The target is a bacterial flavodoxin.

Target sequence: MVTLSYKKLMEVLKMEKKILVSYFSCSGVTKNVGHRIASLIEGDEYEIKPKIPYTAADLNWMDKNSRSTIEMKDASSRPEIGDTCTNMDEYDVIFVGFPIWWYVAPTIINTFLESYDFSNKTIVPFCTSGGSGVGKTDSILHQSCNDLVNWKPCKLLKSNMSDQDILNWINSLNI

Starting minibinder sequence: MVFETFEELMDYLRQYFSEEELEERRDLLERYFKEEPESLSKTVLSKMAQGKARAFLEALDNAPQ

Predicted structure:
């Protein structure tokens, strides 16, 4: 029942943990999911915006020379983010959302993770995909942070998930 | 252009995929046909000629959007 799950989440919020919902999005699908999560848990939002926005040509996977293809073939690539979340240190829990690109996170997420000290914070990755797999996303993202980060497993969130399904997932995290 | 309309592309793809598989991906295919019709047409024809219909569908599902 939605009302009971909401009350449990409000009890977590009363424990004064501050929650940030961050996300990278090109088509808007991940942004919409990130906004839904933030609304459900009353978290702050931060959009990870590339300094140079991706164009349709940049996202054209059928072109071997497209920006996204080049970036994803180079695991060390670190696309630049156009701004900074200056109050990151205030948050205890950071959701990090992204579309799946070729079974993993876009490397701009590694840029994001390497831009802050997340020691003793909880990171909750979530992703959107046209496919079904999250692949090696967790292991790759963990490499961008030190061992003091409390990681939750990356969750694939389908567009047909209800608000209750999302709340059930969040409740299961014990954050 | 090999496919003059999006409907022609979809009719061609029905030789390889179910209606359900195509309907799930219709909006994305239509966007690519509008934005990058030459790339999409060449890729579709090449993959099907190589017997790689499943690989095309997987790429469509997992590529950047």
């Amino acid at each position: 029942m939605v009302t009971l799950s909401y009350k449990k989440l409000m009890e977590v919020l009363k424990m004064e943990k501050k929650i940030l919902v961050s996300y990278f999005s090109c088509s808007g699908v991940t942004k919409n999911v990130g906004h839904r999560i933030a609304s459900l848990i009353e978290g702050d939002e931060y959009e990870i915006k590339p300094k140079i926005p991706y164009t349709a040509a940049d996202l054209n996977w059928m072109d071997k020379n497209s920006r996204s293809t080049i970036e994803m073939k180079d695991a060390s690539s670190r696309p630049e983010i156009g701004d900074t979340c200056t109050n990151m240190d205030e948050y205890d829990v950071i959701f990090v959302g992204f579309p799946i690109w070729w079974y993993v996170a876009p490397t701009i997420i590694n840029t994001f993770l390497e831009s802050y000290d997340f020691s003793n914070k909880t990171i909750v990755p979530f992703c959107t995909s046209g496919g079904s797999g999250v692949g090696k996303t967790d292991s790759i993202l963990h490499q961008s942070c030190n061992d003091l980060v409390n990681w939750k497993p990356c969750k694939l969130l389908k567009s047909n998930m209800s608000d209750q399904d999302i709340l059930n997932w969040i409740n299961s995290l014990n954050i | 252009m090999v496919f003059e309309t999006f409907e022609e592309l979809m009719d061609y793809l029905r030789q390889y995929f179910s209606e359900e598989e195509l309907e799930e991906r219709r909006d994305l295919l239509e966007r690519y046909f509008k934005e990058e019709p030459e790339s999409l047409s060449k890729t579709v024809l090449s993959k099907m000629a190589q017997g790689k219909a499943r690989a095309f569908l997987e790429a469509l599902d997992n590529a950047p959007q």

All structures and outcomes described here are computed, and none has been measured in an experiment.

The first design carries N62Y+Q65M and comes out behind the starting binder in the prediction. Originally, binder Asn62 makes a backbone-to-backbone hydrogen bond with target Trp102 and rests against target Tyr103, while binder Gln65 only grazes the target. The mutant cannot be placed with confidence, and the two mutations cannot be judged separately.

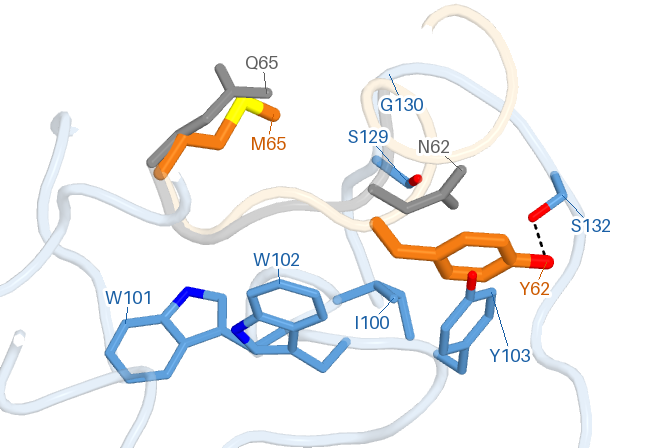
N62Y+Q65M, with old side chains in gray, new ones in orange and target residues, including Trp102 and Tyr103, in blue. In every panel, a dashed line is a polar contact in that particular model; a bond that most other predictions lack is treated as absent in the text.

With Q65H alone, predicted binding is reduced. Gln65, the binder's last residue, brushes target Cys26, Ser27, Leu59 and Trp101, and histidine in its place leaves the binding mode uncertain. Such faint contacts do not explain the loss.

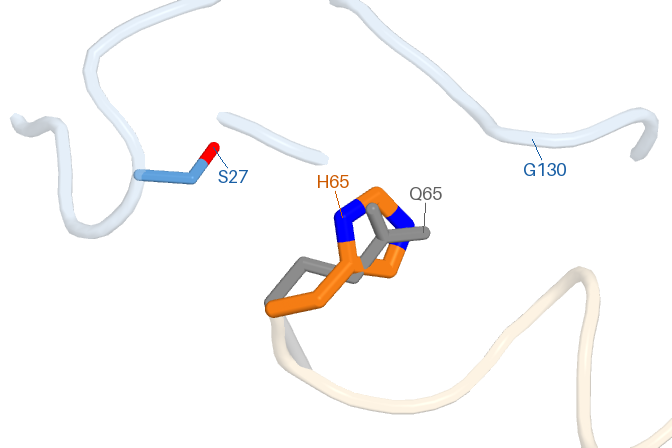
Q65H near target Ser27 and Gly130.

A59R is expected to hurt badly. Ala59, in the binder's fourth helix, sets its methyl group against target Trp61 and Trp102. Arginine gives no reliable complex, perhaps because a long, charged side chain is hard to settle against these rings.

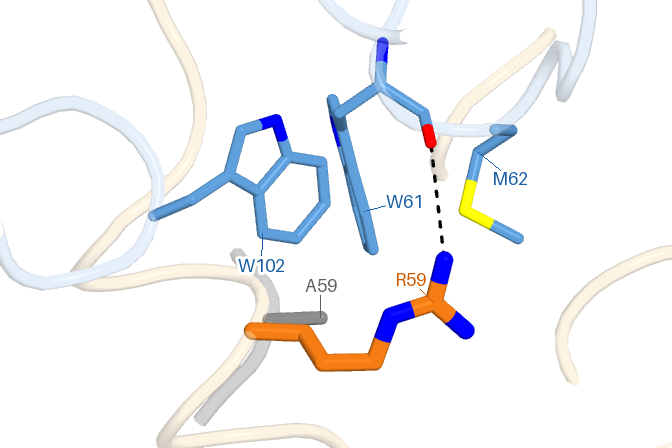
A59R with target Trp61, Met62 and Trp102.

E58A comes out ahead in the prediction and becomes the best design so far. Binder Glu58, also in the fourth helix, hydrogen-bonds to target Tyr103 and lies against it, whereas alanine hardly reaches it. The contacts do not account for the gain. Possibly an exposed hydrogen bond is worth little in competition with water, while alanine favors the helix.

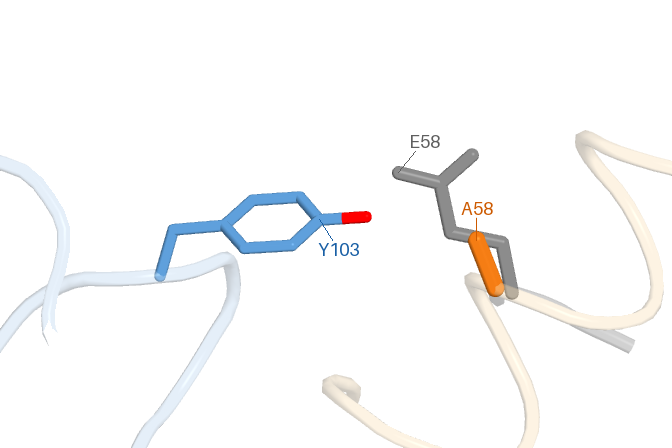
E58A beside target Tyr103.

Adding Y32N increases predicted affinity, and this mutation is kept too. In the binder's second helix, Tyr32 hydrogen-bonds to target Trp61 and leans on target Met62. Asparagine retains a bond to Trp61 but gives up Met62. Elsewhere, binder Glu35 meets target Ala56 and binder Glu36 gains a hydrogen bond to target Asn60, while binder Thr43 leaves target Trp61. The smaller side chain may let this region settle closer to the target.

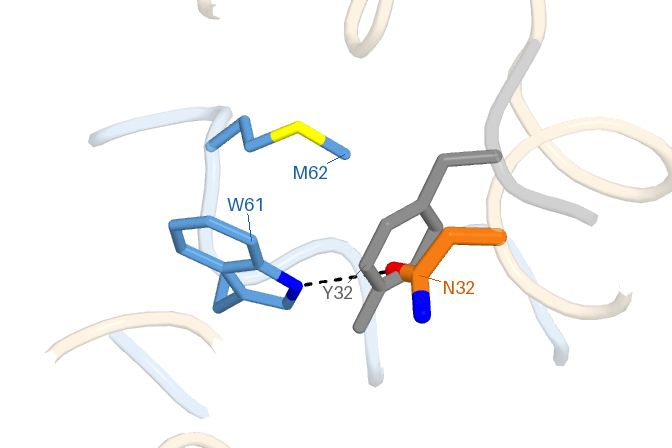
Y32N with target Trp61 and Met62.

On this E58A+Y32N background, E35P+A63W is far inferior by the score. Binder Glu35 had touched target Ala56, and binder Ala63, in the terminal loop, had nestled against target Trp61 and Trp102. No dependable arrangement emerges for the mutant. Proline could distort the second helix and tryptophan could crowd the target's rings, and either might be responsible.

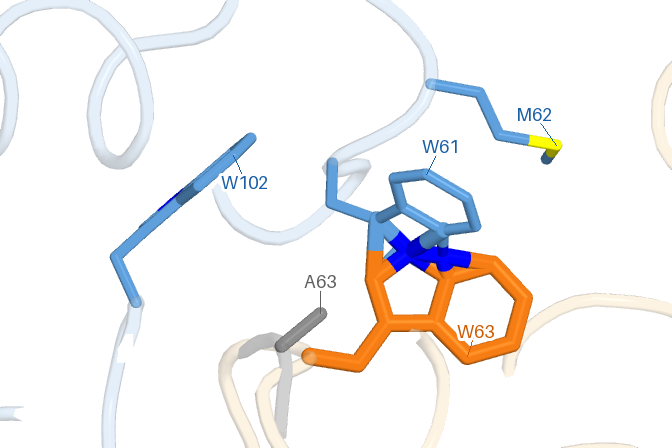
A63W with target Trp61, Met62 and Trp102.

P64V sharply reduces predicted binding. Binder Pro64 fits against target Ser68, Trp101 and Trp102, and with valine the model no longer finds a convincing complex. Proline restricts the backbone and offers a ring that sits well on aromatic faces, so valine, although similarly small and nonpolar, probably fails to preserve the loop's shape and fit.

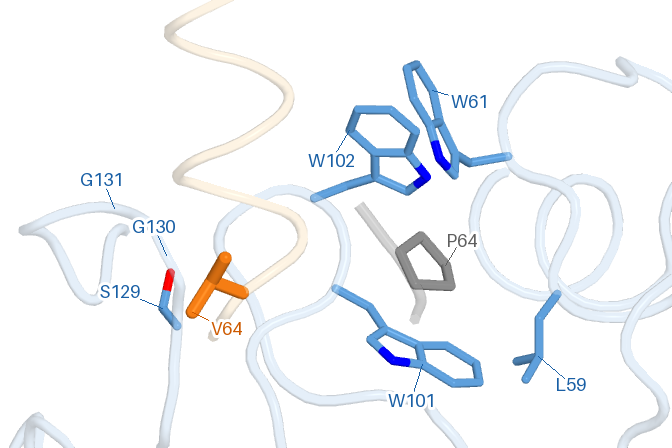
P64V, overlaid on the earlier design's pose, with target residues including Trp101 and Trp102.

For L60M+Q65T, predicted affinity decreases. At binder position 60, methionine presses on target Trp61, which leucine only skims. Threonine at binder position 65 remains as loosely engaged as glutamine. Meanwhile, binder Asn62 loses a hydrogen bond to target Ser129. That loss may outweigh the added packing, though it cannot be assigned to either mutation.

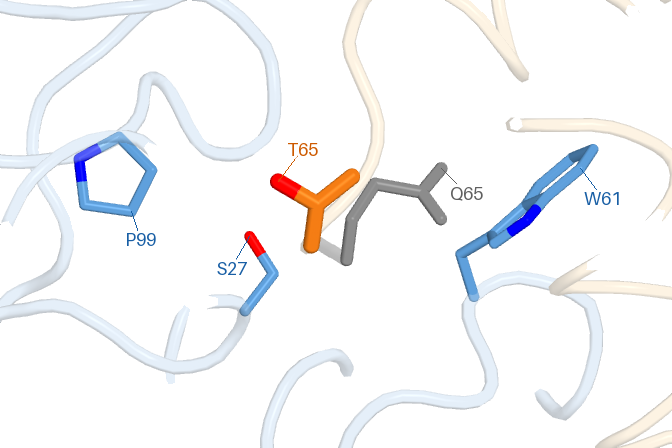
Q65T near target Ser27, Trp61 and Pro99.

A59I falls far behind the best design so far in the prediction. Binder Ala59 touches both target Trp61 and Trp102, but isoleucine keeps only Trp61, and binder Phe56 loses its own contact with that ring. Isoleucine branches right next to the backbone, which may push the helix out of position.

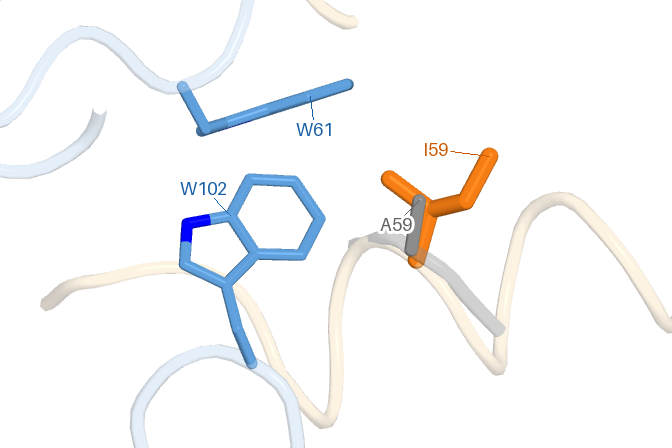
A59I with target Trp61 and Trp102.

The design with S39P is expected to bind much more weakly. Ser39, in the loop after the binder's second helix, hydrogen-bonds to target Asn60 and contacts target Met62. With proline, the placement of the binder becomes uncertain. Proline has neither a hydroxyl nor a backbone NH, and it may also bend the loop away.

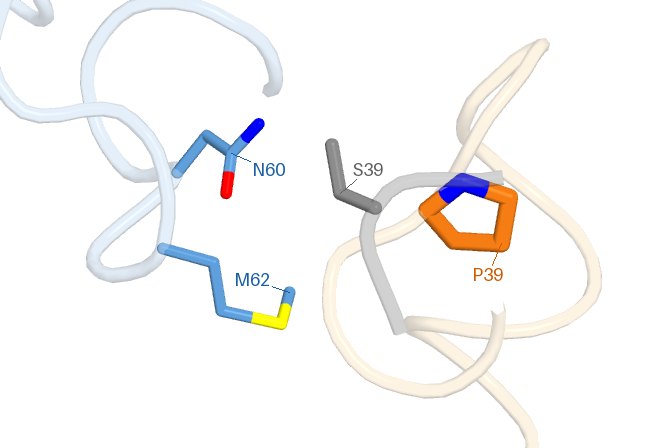
S39P, superimposed on the earlier design's pose, with target Asn60 and Met62.

With D61N, predicted affinity decreases steeply. Binder Asp61 hydrogen-bonds through backbone to target Ser129, pairs its main chain with those of target Gly130 and Gly131, and packs against Gly130. Asparagine merely brushes Ser129 and Gly131, and binder Asn62 also loses its bond to Ser129. Since the two side chains are almost the same shape, the negative charge probably helps seat this segment, as carboxylates often do beside the NH groups of glycine-rich loops.

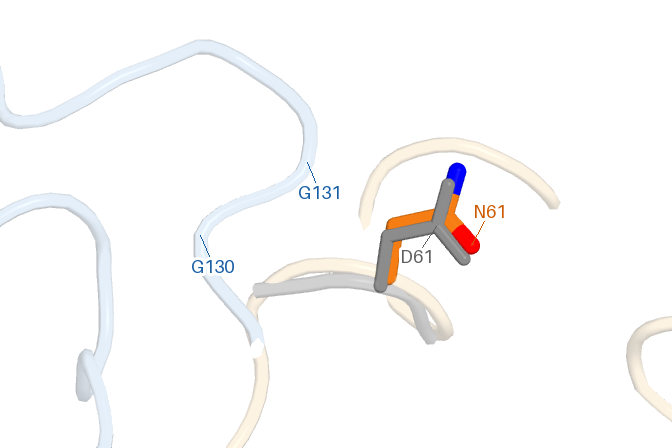
D61N beside target Gly130 and Gly131.

T43D proves greatly inferior by the score. Thr43, in the binder's third helix, lies against target Met62, and the aspartate variant has no well-defined binding mode. A carboxylate is costly to strip of water beside a methionine, and aspartate is also a poor helix former, so either effect could contribute.

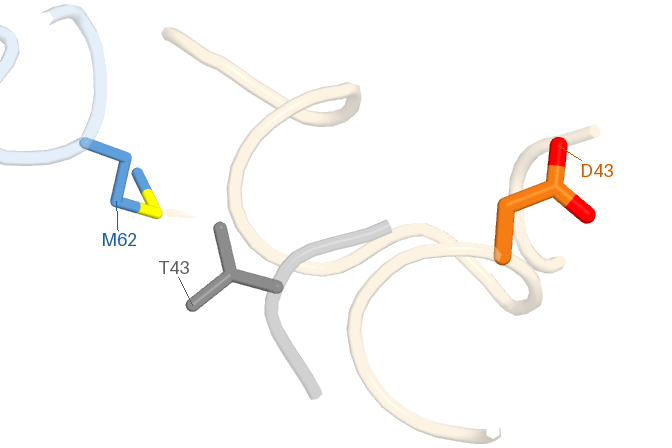
T43D, laid onto the earlier design's pose, next to target Met62.

A59F leaves predicted binding essentially unchanged and is not carried forward. Like alanine, phenylalanine at binder position 59 contacts both target Trp61 and Trp102. Size alone therefore cannot explain the results with arginine and isoleucine. A flat, uncharged ring apparently finds room against both tryptophans, though with no net gain.

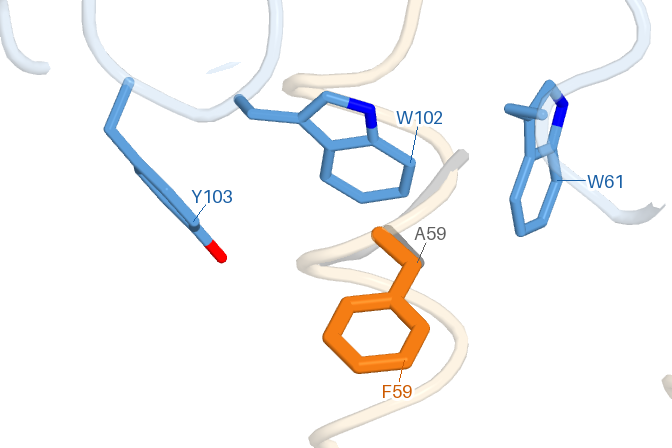
A59F with target Trp61, Trp102 and Tyr103.

S39A is expected to hurt. Alanine preserves binder Ser39's contact with target Met62 but cannot form its hydrogen bond to target Asn60. Binder Glu36 also loses its bond to Asn60, and binder Asp61 loses its backbone bond and packing with target Gly130. Together with the proline result, this suggests that the serine hydroxyl helps hold a wider stretch of the interface in place.

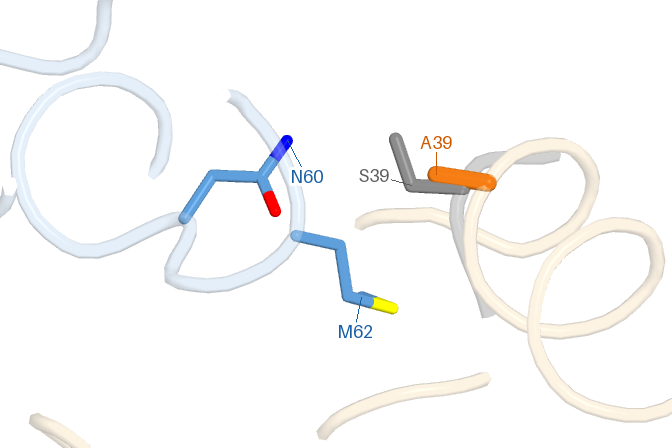
S39A with target Asn60 and Met62.

The pair F56L+D61E lowers predicted affinity greatly. Binder Phe56 packs against target Trp61, whereas leucine makes no lasting contact. At binder position 61, glutamate keeps the main-chain bonds to target Gly130 and Gly131 and packs on both, but lacks aspartate's bond to target Ser129. Binder Glu36's bond to target Asn60 disappears too. Keeping the charge is not enough in this design, although the missing aromatic ring could matter as much as the longer acid.

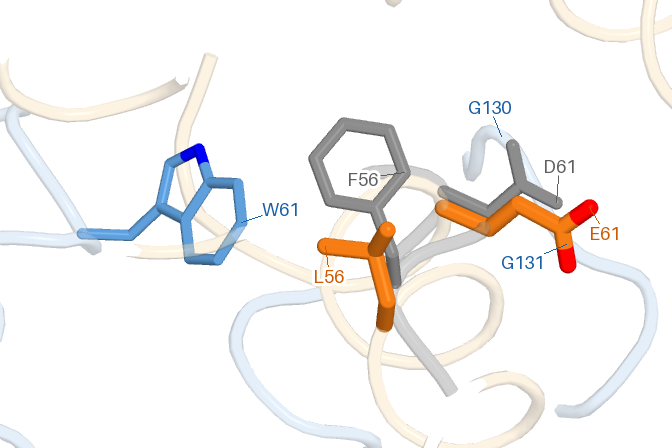
F56L+D61E with target Trp61, Gly130 and Gly131.

E36S+N62L comes out behind in the prediction. Binder Glu36 hydrogen-bonds to and rests on target Asn60, while serine scarcely reaches Asn60 or Met62. At binder position 62, leucine retains the backbone bond to target Trp102 and packs against both Trp102 and Tyr103, but loses asparagine's bond to target Ser129. The added nonpolar contact seems not to repay the lost polar ones, though each mutation's share is unknown.

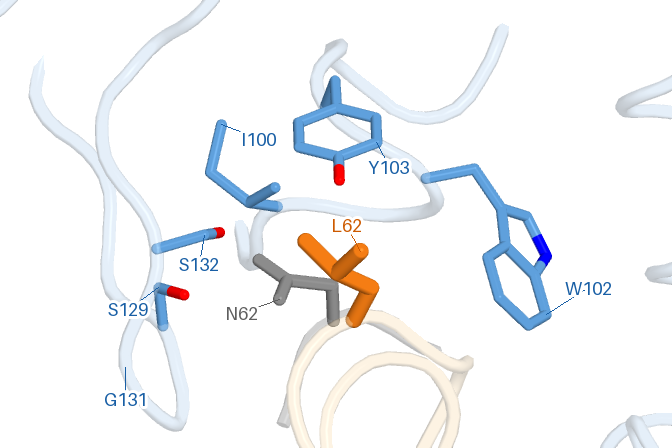
N62L among target residues including Trp102, Tyr103 and Ser129.

Predicted binding is heavily reduced by D61G. The contacts of binder Asp61 with target Ser129, Gly130 and Gly131 give way to a complex that cannot be modelled with confidence. Glycine could in principle make the same backbone bonds, so the result again suggests that aspartate's side chain helps position them. Glycine's flexibility may also loosen the end of the helix.

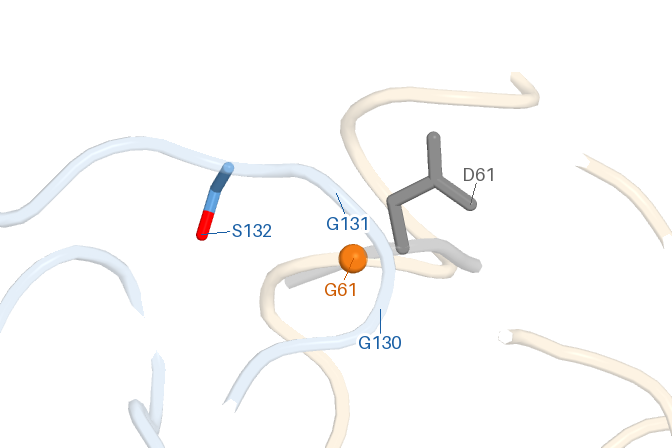
D61G near target Gly130, Gly131 and Ser132.

With E35L+E36Y, predicted binding is improved, and both mutations are kept. At binder position 35, leucine only skims target Ala56, which glutamate had packed against. At binder position 36, tyrosine trades glutamate's hydrogen bond to target Asn60 for one to the backbone of Ala56, and its ring spreads across target Ala56, Asn60 and Met62. Binder Thr43 loses contact with Met62. The tyrosine's broader footprint is a plausible source of the gain, but neither mutation is tested alone.

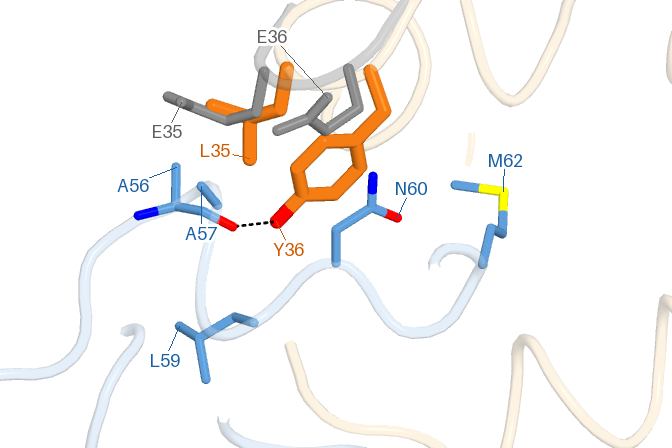
E35L+E36Y with target residues including Ala56, Asn60 and Met62.

The best design overall carries Y32N+E35L+E36Y+E58A. It is far superior to the starting binder by the score, and its interface is predicted with confidence.

Final sequence: MVFETFEELMDYLRQYFSEEELEERRDLLERNFKLYPESLSKTVLSKMAQGKARAFLAALDNAPQ

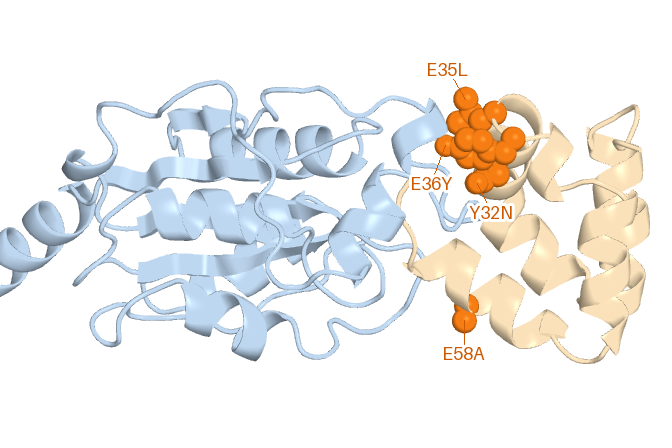
The final complex, with the target in pale blue, the binder in pale orange and side chains that differ from the start as orange spheres.

The predictions favor a binder that covers target Trp61 and Trp102 with closely fitting nonpolar side chains. Binder Phe56 and Leu60 lie on Trp61, binder Ala59 and Ala63 touch both rings, and binder Pro64 sits against target Ser68, Trp101 and Trp102. Position 59 accepts alanine or phenylalanine, but isoleucine and arginine are best avoided there, as is valine in place of Pro64.

At the target's Ser129–Gly131 loop, the predictions favor short polar residues that support hydrogen bonding. Aspartate is preferred at binder position 61, where both asparagine and glycine carry large predicted penalties. Binder Asn62 links target Ser129 with the backbone of target Trp102, and larger replacements fall behind, although they are tried only alongside other mutations. The neighboring target Tyr103 needs no hydrogen bond from binder position 58, where alanine is favored over glutamate.

Around target Ala56 and Asn60 to Met62, the favored pattern mixes hydrogen bonding with packing. It has asparagine at binder position 32 bonding to target Trp61, tyrosine at 36 (introduced with leucine at 35) spanning the patch, serine at 39 bonding to target Asn60, and leucine at 40 resting on target Met62. The predictions argue against removing the hydroxyl of binder Ser39 or placing aspartate at binder position 43, and none of the designs that replace binder Gln65 shows a benefit.